The target is a bacterial inorganic pyrophosphatase: MTTKAQLDYCQNCRLLIGQRVTVTVTRPLGSVHPKHSDLRYYVNYGHVKGFVGGDGDWQDAYVLGVEQPVQSFTGRVIAVVVRRNDVETKLVVAPEGAHFPKRQIARTVHFQEKYFDHIILTE

The starting nanobody, numbered sequentially along its chain: QVQLVESGGGLVRTGGSLRLSCAASGSLSDDNLMKWYRQAPGLQREWIATIDTNGNTYYASSVEGRFTGSRENEETVYLYLNNLEPEDTAVYYCEVSYYSEEGSYWGQGTQVTVSS

Computed backbone of the complex, before any changes:
């Protein structure tokens, strides 16, 4: 059941849509999760320092539109993945000016999000 | 290897204030986050505050405006609890976590009891 704090956190993350952020990549494209050998990252994935998630750690983020592993990436927040059965949300960050329809975002993050009841918000 | 010790808990009346301390022993990496949690009886542990290595603070909405975190140095953080209410009664825990590697260290907790 979603608490008021989780709802407030989700609304705060939606306000980040459109903002320019820098993602510190901790799971580069092509890497395998250190504790789950069956989980390979098909995008660059990491966090945004200076924004905390619902668990008090830095806000997690996917990087779309970058086809090589990187250590960091600066781009625009284009969506938020909201997990209904978890306290976590994930930002979706893309290159400035890039267009990703919601369906394409869903396909691209499916490798990890398929395990969770989630929705994708672009506004 | 890091050990964390919380202190400063106790019994206080509604409207009162306390200062909690969390002291780390051992070396902390420079990417650490020092965090405060609380757990009331029968409830899940709740994140309440985060303090980064630069001393920036972040709060859960349930405590924002009443609780203030601060970082004295690389090993010590405080949590100032103001305008306490009975629903703030809980064991308060300190955690340090690192984003460059999976893992975290927890203290044993310090009890805060708020009486009416």
């Amino acid at each position: 059941m979603t608490t008021k704090a989780q709802l407030d956190y989700c609304q705060n993350c939606r306000l980040l849509i459109g903002q320019r952020v820098t993602v510190t990549v901790t799971r580069p494209l092509g890497s395998v999760h250190p504790k789950h050998s069956d989980l390979r990252y098909y995008v660059n994935y990491g966090h945004v320092k200076g924004f905390v998630g619902g668990d008090g750690d830095w806000q997690d983020a996917y990087v779309l539109g970058v086809e090589q592993p990187v250590q960091s990436f600066t781009g625009r927040v284009i969506a938020v993945v909201v997990r209904r059965n978890d306290v976590e949300t994930k930002l979706v960050v893309a290159p400035e000016g890039a267009h990703f329809p919601k369906r394409q975002i869903a396909r691209t993050v499916h490798f990890q999000e398929k395990y969770f009841d989630h929705i994708i918000l672009t506004e | 290897q890091v050990q964390l010790v919380e202190s400063g808990g106790g019994l206080v009346r509604t409207g009162g204030s306390l200062r909690l301390s969390c002291a780390a022993s051992g070396s902390l990496s420079d990417d650490n986050l020092m965090k405060w949690y609380r757990q009331a009886p029968g409830l899940q542990r709740e994140w309440i505050a985060t303090i980064d290595t630069n001393g920036n603070t972040y709060y859960a909405s349930s405590v924002e405006g009443r609780f203030t975190g601060s970082r004295e140095n690389e090993e010590t953080v405080y949590l100032y609890l103001n305008n306490l209410e009975p629903e703030d009664t809980a064991v308060y825990y300190c955690e340090v976590s690192y984003y460059s590697e999976e893992g975290s260290y927890w203290g044993q907790g310090t009890q805060v009891t708020v009486s009416s």

All structures and binding changes here come from computer predictions rather than laboratory measurements.

The mutant L33I+Y58K+Y99P is predicted to bind far more weakly than the starting design. All three original side chains, one in each of the binder's CDR loops, lie against target W58. Swapping two aromatic rings for a lysine and a proline probably dismantles that cradle, but the model cannot place the mutant reliably, and no single mutation can be blamed.

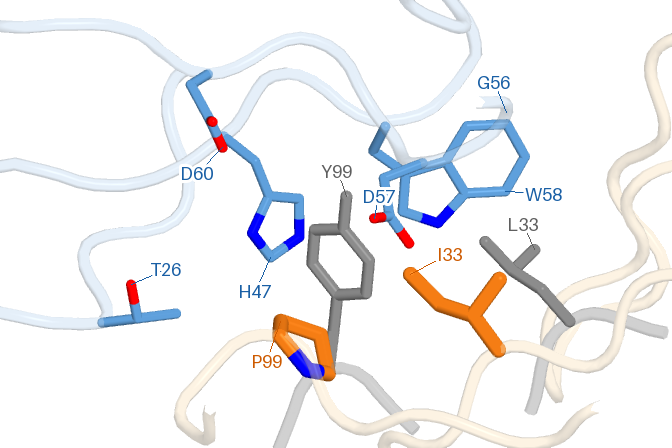
Y99P and L33I near target H47, D57 and W58, with old side chains in gray, new ones in orange and target residues in blue. Each close-up shows one of several predicted models, with close polar atoms joined by dashes; a bond that most other predictions lack is treated as absent in the text.

K35P+Y58M+Y99F also underperforms badly in silico, with no dependable binding geometry. Binder K35, in CDR1, normally rests on target G56 and forms a salt bridge with target D57. Proline cannot supply that charge and may distort the backbone, while methionine replaces the ring that covers target G50, V52 and W58.

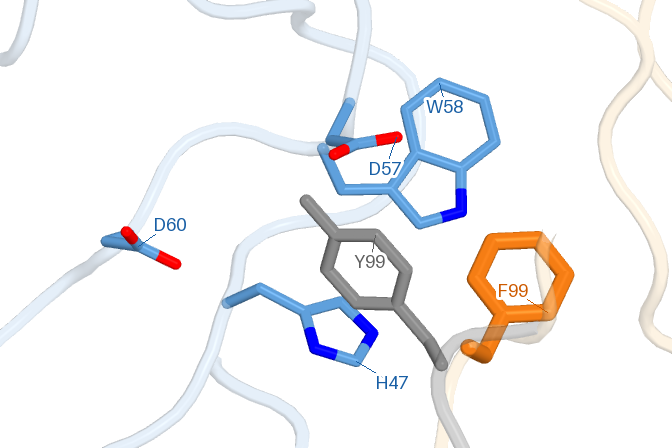
Y99F laid onto the earlier design's pose, near target H47, D57 and W58.

S100I is predicted to bind more tightly and becomes the best design so far. The CDR3 serine has no lasting contact, and isoleucine only grazes target T26 and H47. Elsewhere, binder K35 gains a hydrogen bond to the backbone of target D55, so the benefit may come from a subtle adjustment of the whole fit.

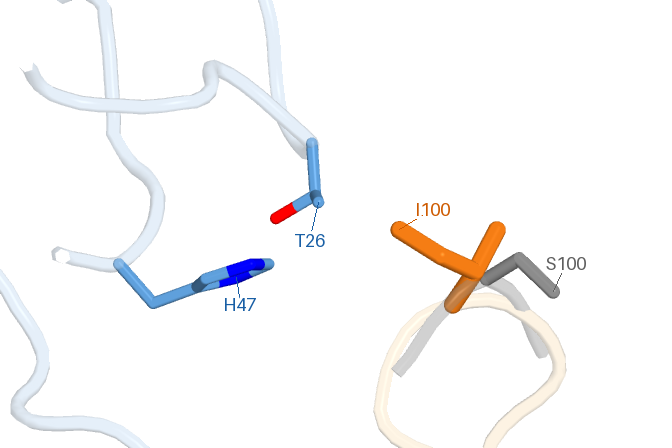
S100I beside target T26 and H47.

Added to that design, L33A+Y99V+E102K gives much worse predicted binding and no settled complex. Alanine and valine are smaller than the side chains they replace against target W58. Binder E102 pairs with target R27, so a lysine there would turn an attraction into a likely repulsion.

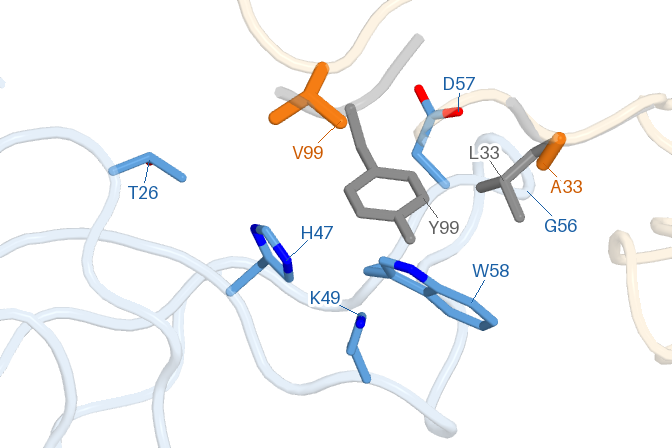
Y99V and L33A laid onto the earlier design's pose, near target H47, K49, D57 and W58.

L33K+T50L+I100V falls far behind the best design so far in silico. Binder L33 offers a nonpolar surface to target D57 and W58, and binder T50, in CDR2, hydrogen-bonds to the backbone of target G56. Lysine brings a charge into the first contact and leucine lacks a hydroxyl for the second, though the modelled arrangement is too uncertain to show which matters.

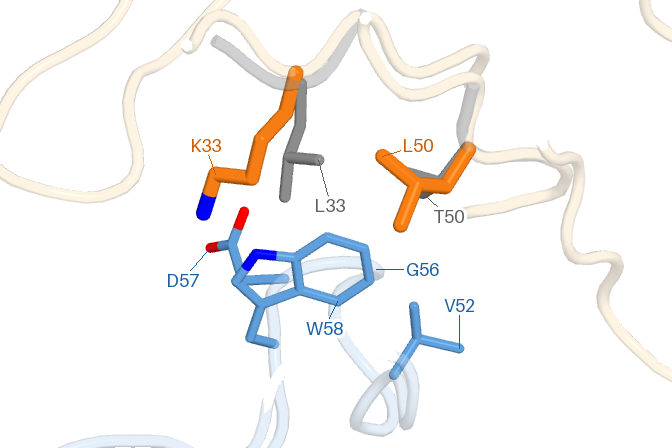
L33K and T50L laid onto the earlier design's pose, near target G56, D57 and W58.

L33I+D52I+S97K is likewise predicted to bind much more weakly, without a trustworthy placement. Binder L33 and D52 both touch target W58, and binder S97 hydrogen-bonds to target D57. Lysine might seem a natural partner for that aspartate, but any benefit could be masked if the two branched isoleucines fit poorly against the tryptophan.

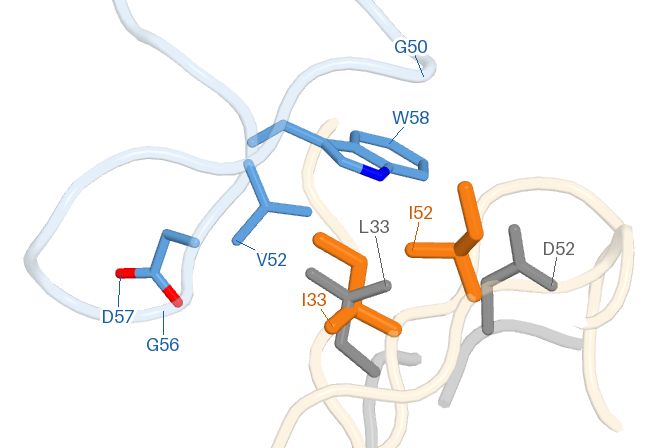
L33I and D52I near target V52, D57 and W58.

G103D outperforms the best design so far in silico and is kept alongside S100I. The CDR3 glycine has no steady partner, whereas aspartate forms a salt bridge with target K35. Its neighbors engage too: the backbone of binder I100 hydrogen-bonds to target R27, and binder E102 gains hydrogen bonds to target H33 and, through its backbone, target K35. A negative charge appears to anchor the loop on this basic patch.

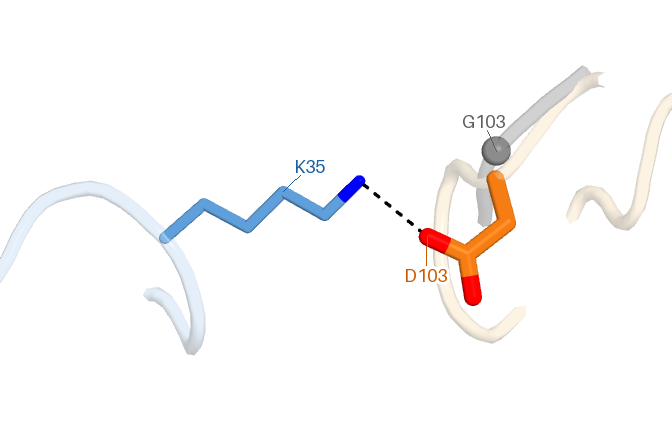
G103D beside target K35.

Predicted binding drops sharply with I100Y+E102D+D103W. Tyrosine leans on target T26 but loses the backbone hydrogen bond to R27, and binder D102 keeps the salt bridge to target R27 but misses H33. Tryptophan finds no stable partner, giving up the salt bridge to target K35. A new pairing of binder D31 with target K49 evidently does not make up for these losses.

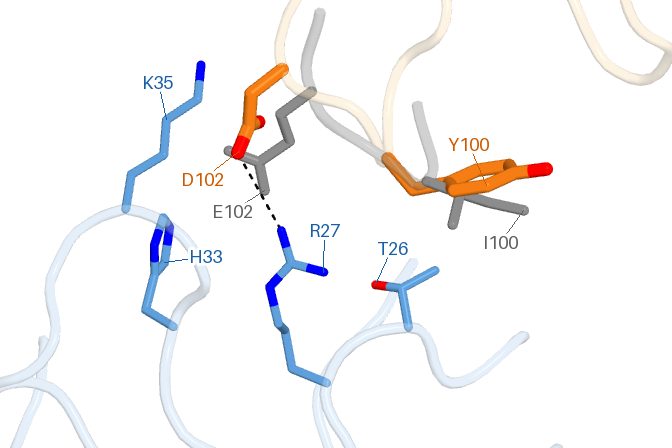
E102D and I100Y near target T26, R27, H33 and K35.

K35N+Y99Q+E102D is predicted to bind worse, and the nanobody docks differently. Asparagine keeps none of the lysine's contacts with target D55, G56 and D57. Glutamine leaves target H47, K49 and W58 to brush target K102, H118 and I119, while binder D102 moves to target P101 and K102. Losing both the lysine and the ring plausibly releases the binder from its original site.

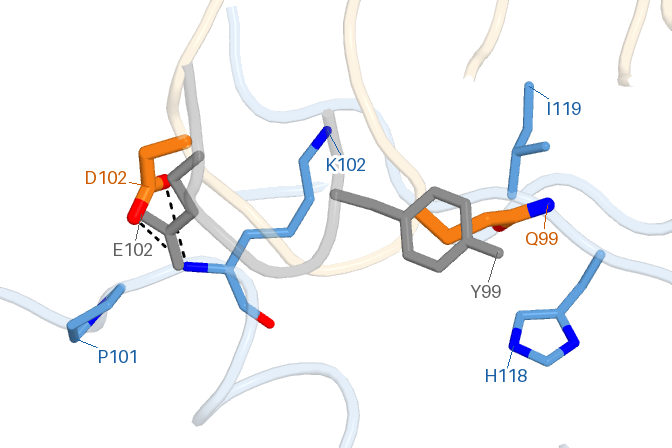
E102D and Y99Q, with the old binder laid onto the new pose, near target P101, K102, H118 and I119.

Y99F on its own underperforms in silico. Phenylalanine still lies against target H47 and W58, but no longer contacts K49. The only chemical difference is the hydroxyl, which suggests that this site wants tyrosine's polar tip as well as its ring.

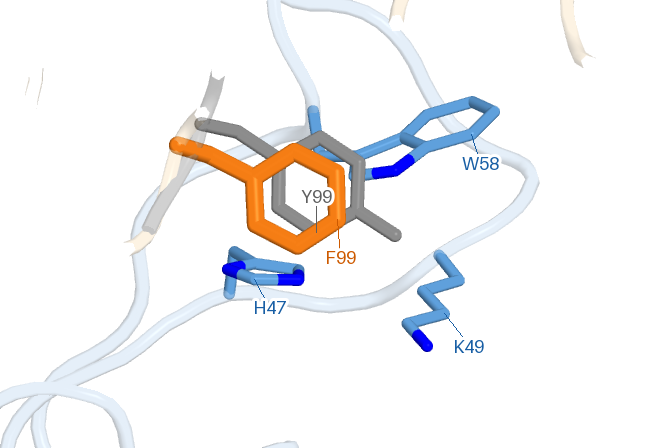
Y99F near target H47, K49 and W58.

Y98D is predicted to bind more weakly, although neither residue at this CDR3 position holds a contact with the target. Binder S97 loses its hydrogen bond to target D57 and binder Y99 slips off target K49, which pairs with binder D31 instead. Y98 may therefore act indirectly, by holding its neighbors in position.

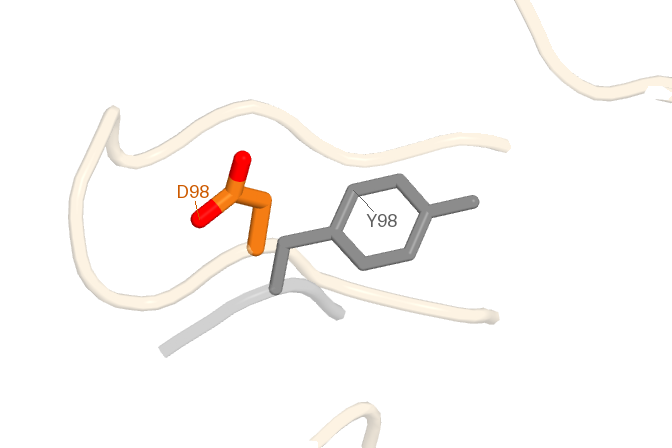
Y98D, with no target residue close enough to be drawn.

D52I+S97G+Y99F is predicted to bind far worse, and its position on the target is unresolved. Glycine removes the side chain that hydrogen-bonds to target D57 and may loosen CDR3, while isoleucine alters a contact with target W58. Y99F is already unfavorable alone, and the other two mutations probably deepen the loss.

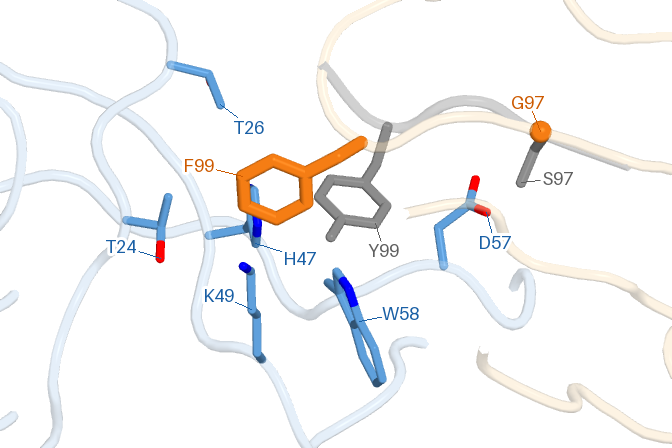
Y99F and S97G laid onto the earlier design's pose, near target H47, K49, D57 and W58.

K35R+T50S+S97Q underperforms by a wide margin in silico and yields no convincing complex. The chemistry looks conservative, since a positive charge, a hydroxyl and a polar side chain all remain. Yet the three original residues all bond to the short target stretch from D55 to D57, where side-chain length and shape may matter as much as chemical class.

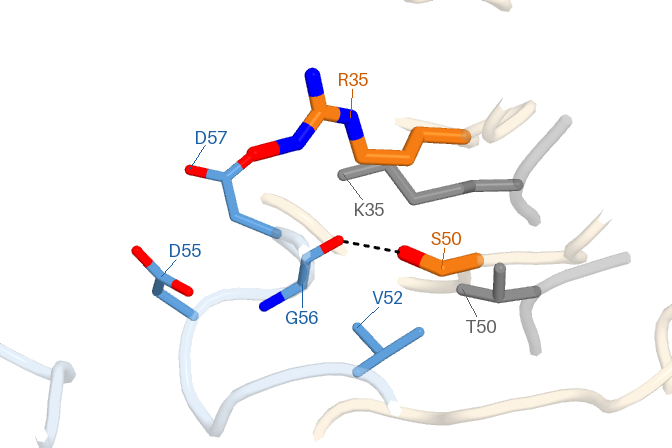
K35R and T50S near target D55, G56 and D57.

N32Y+S97R+E102D is predicted to bind better, and all three mutations join the best design so far. Arginine turns the serine's hydrogen bond with target D57 into a salt bridge, potentially useful because the negatively charged binder E95 now sits close to that aspartate. Binder D102 gives up the salt bridge to target R27 but nestles against H33, keeping the hydrogen bonds to H33 and K35. Position 32 makes no steady contact before or after.

The surroundings shift as well. Binder D31 bonds to target H47 and K49, while binder W47 loses touch with target V52, and binder Y99 with target K49. This mutant alone cannot divide the credit among its mutations.

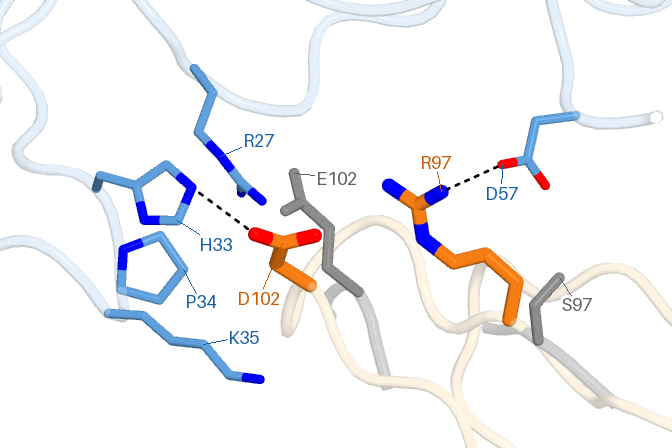
E102D and S97R near target R27, H33, K35 and D57.

R97N weakens predicted binding. The shorter, neutral asparagine hardly reaches target D57, and the salt bridge disappears. So do the bonds from binder D31 to target H47 and K49, and from the binder Y99 backbone to target R27, although the contacts of binder W47 with target V52 and binder Y99 with target K49 return. This single change supports a real role for arginine, probably in both pairing with D57 and setting the surrounding fit.

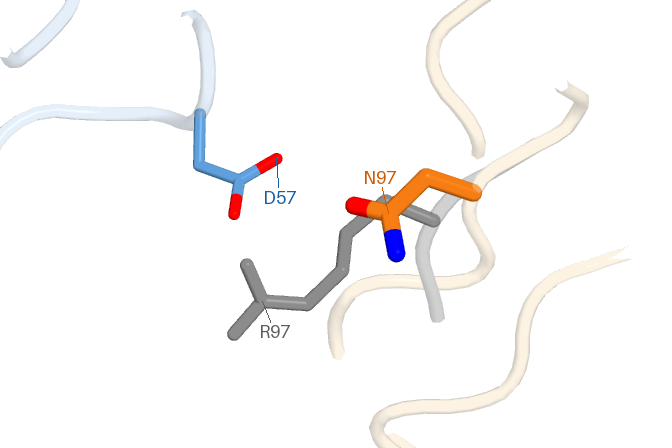
R97N beside target D57.

K35L+D52M+Y99L is predicted to bind much more weakly, with no reliable docking. In the best design so far, binder Y99 lies against target H47 and W58 and hydrogen-bonds to target D57 and the W58 backbone. Leucine side chains can reproduce neither those bonds nor the salt bridge of binder K35, and methionine changes another W58 contact. Extra hydrophobicity seems a poor substitute for these polar interactions.

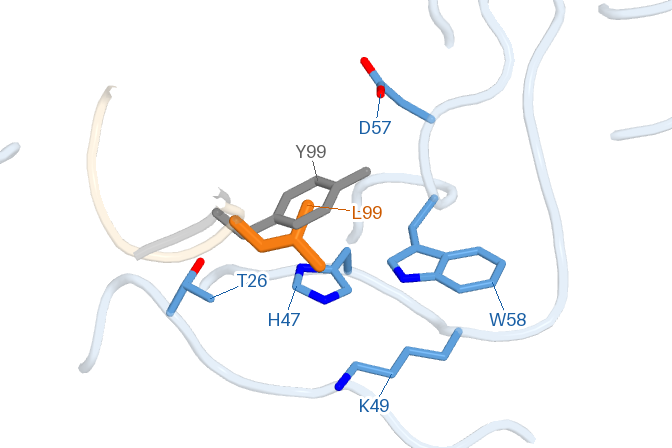
Y99L laid onto the earlier design's pose, near target H47, D57 and W58.

The best design overall carries N32Y+S97R+S100I+E102D+G103D. It has a confidently modelled interface and is predicted to bind far better than the starting nanobody.

Its sequence is: QVQLVESGGGLVRTGGSLRLSCAASGSLSDDYLMKWYRQAPGLQREWIATIDTNGNTYYASSVEGRFTGSRENEETVYLYLNNLEPEDTAVYYCEVRYYIEDDSYWGQGTQVTVSS

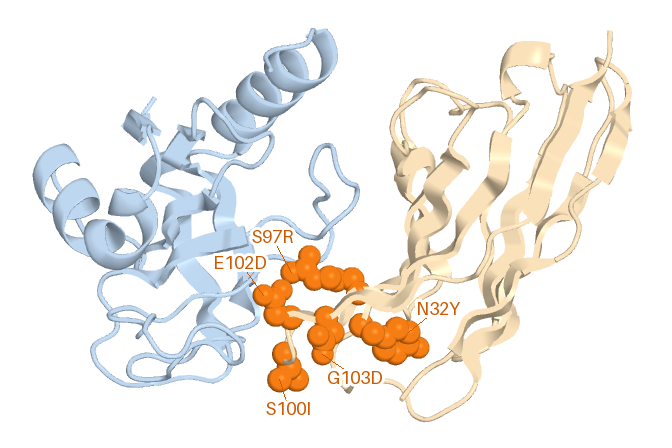
The final complex, with the target in pale blue, the binder in pale orange and side chains that differ from the start as orange spheres.

The predictions favor a binder that grips the target loop from D55 to W58. Target D57 is best met by positive charges, from binder K35 and R97, while binder K35, Y37 and T50 hydrogen-bond to the backbone of D55 and G56, and binder W47 covers both. Target W58 is enclosed by binder L33, D52, Y58 and Y99, with tyrosine preferred over phenylalanine at 99. At the edges, acidic residues suit the target's lysines and histidines: binder D31 faces target H47 and K49, binder D102 faces target H33, and binder D103 faces target K35. Isoleucine is favored over serine at binder position 100.

The predictions argue against trading R97 for a short neutral residue, removing the hydroxyl of Y99, or putting aspartate in place of Y98, even though it makes no direct contact. Every mutant that alters binder L33, K35, T50, D52 or Y58 also fares worse, but these positions change only in combinations, so their individual tolerances remain unknown. The favored approach is to preserve that core and add complementary charges from CDR3.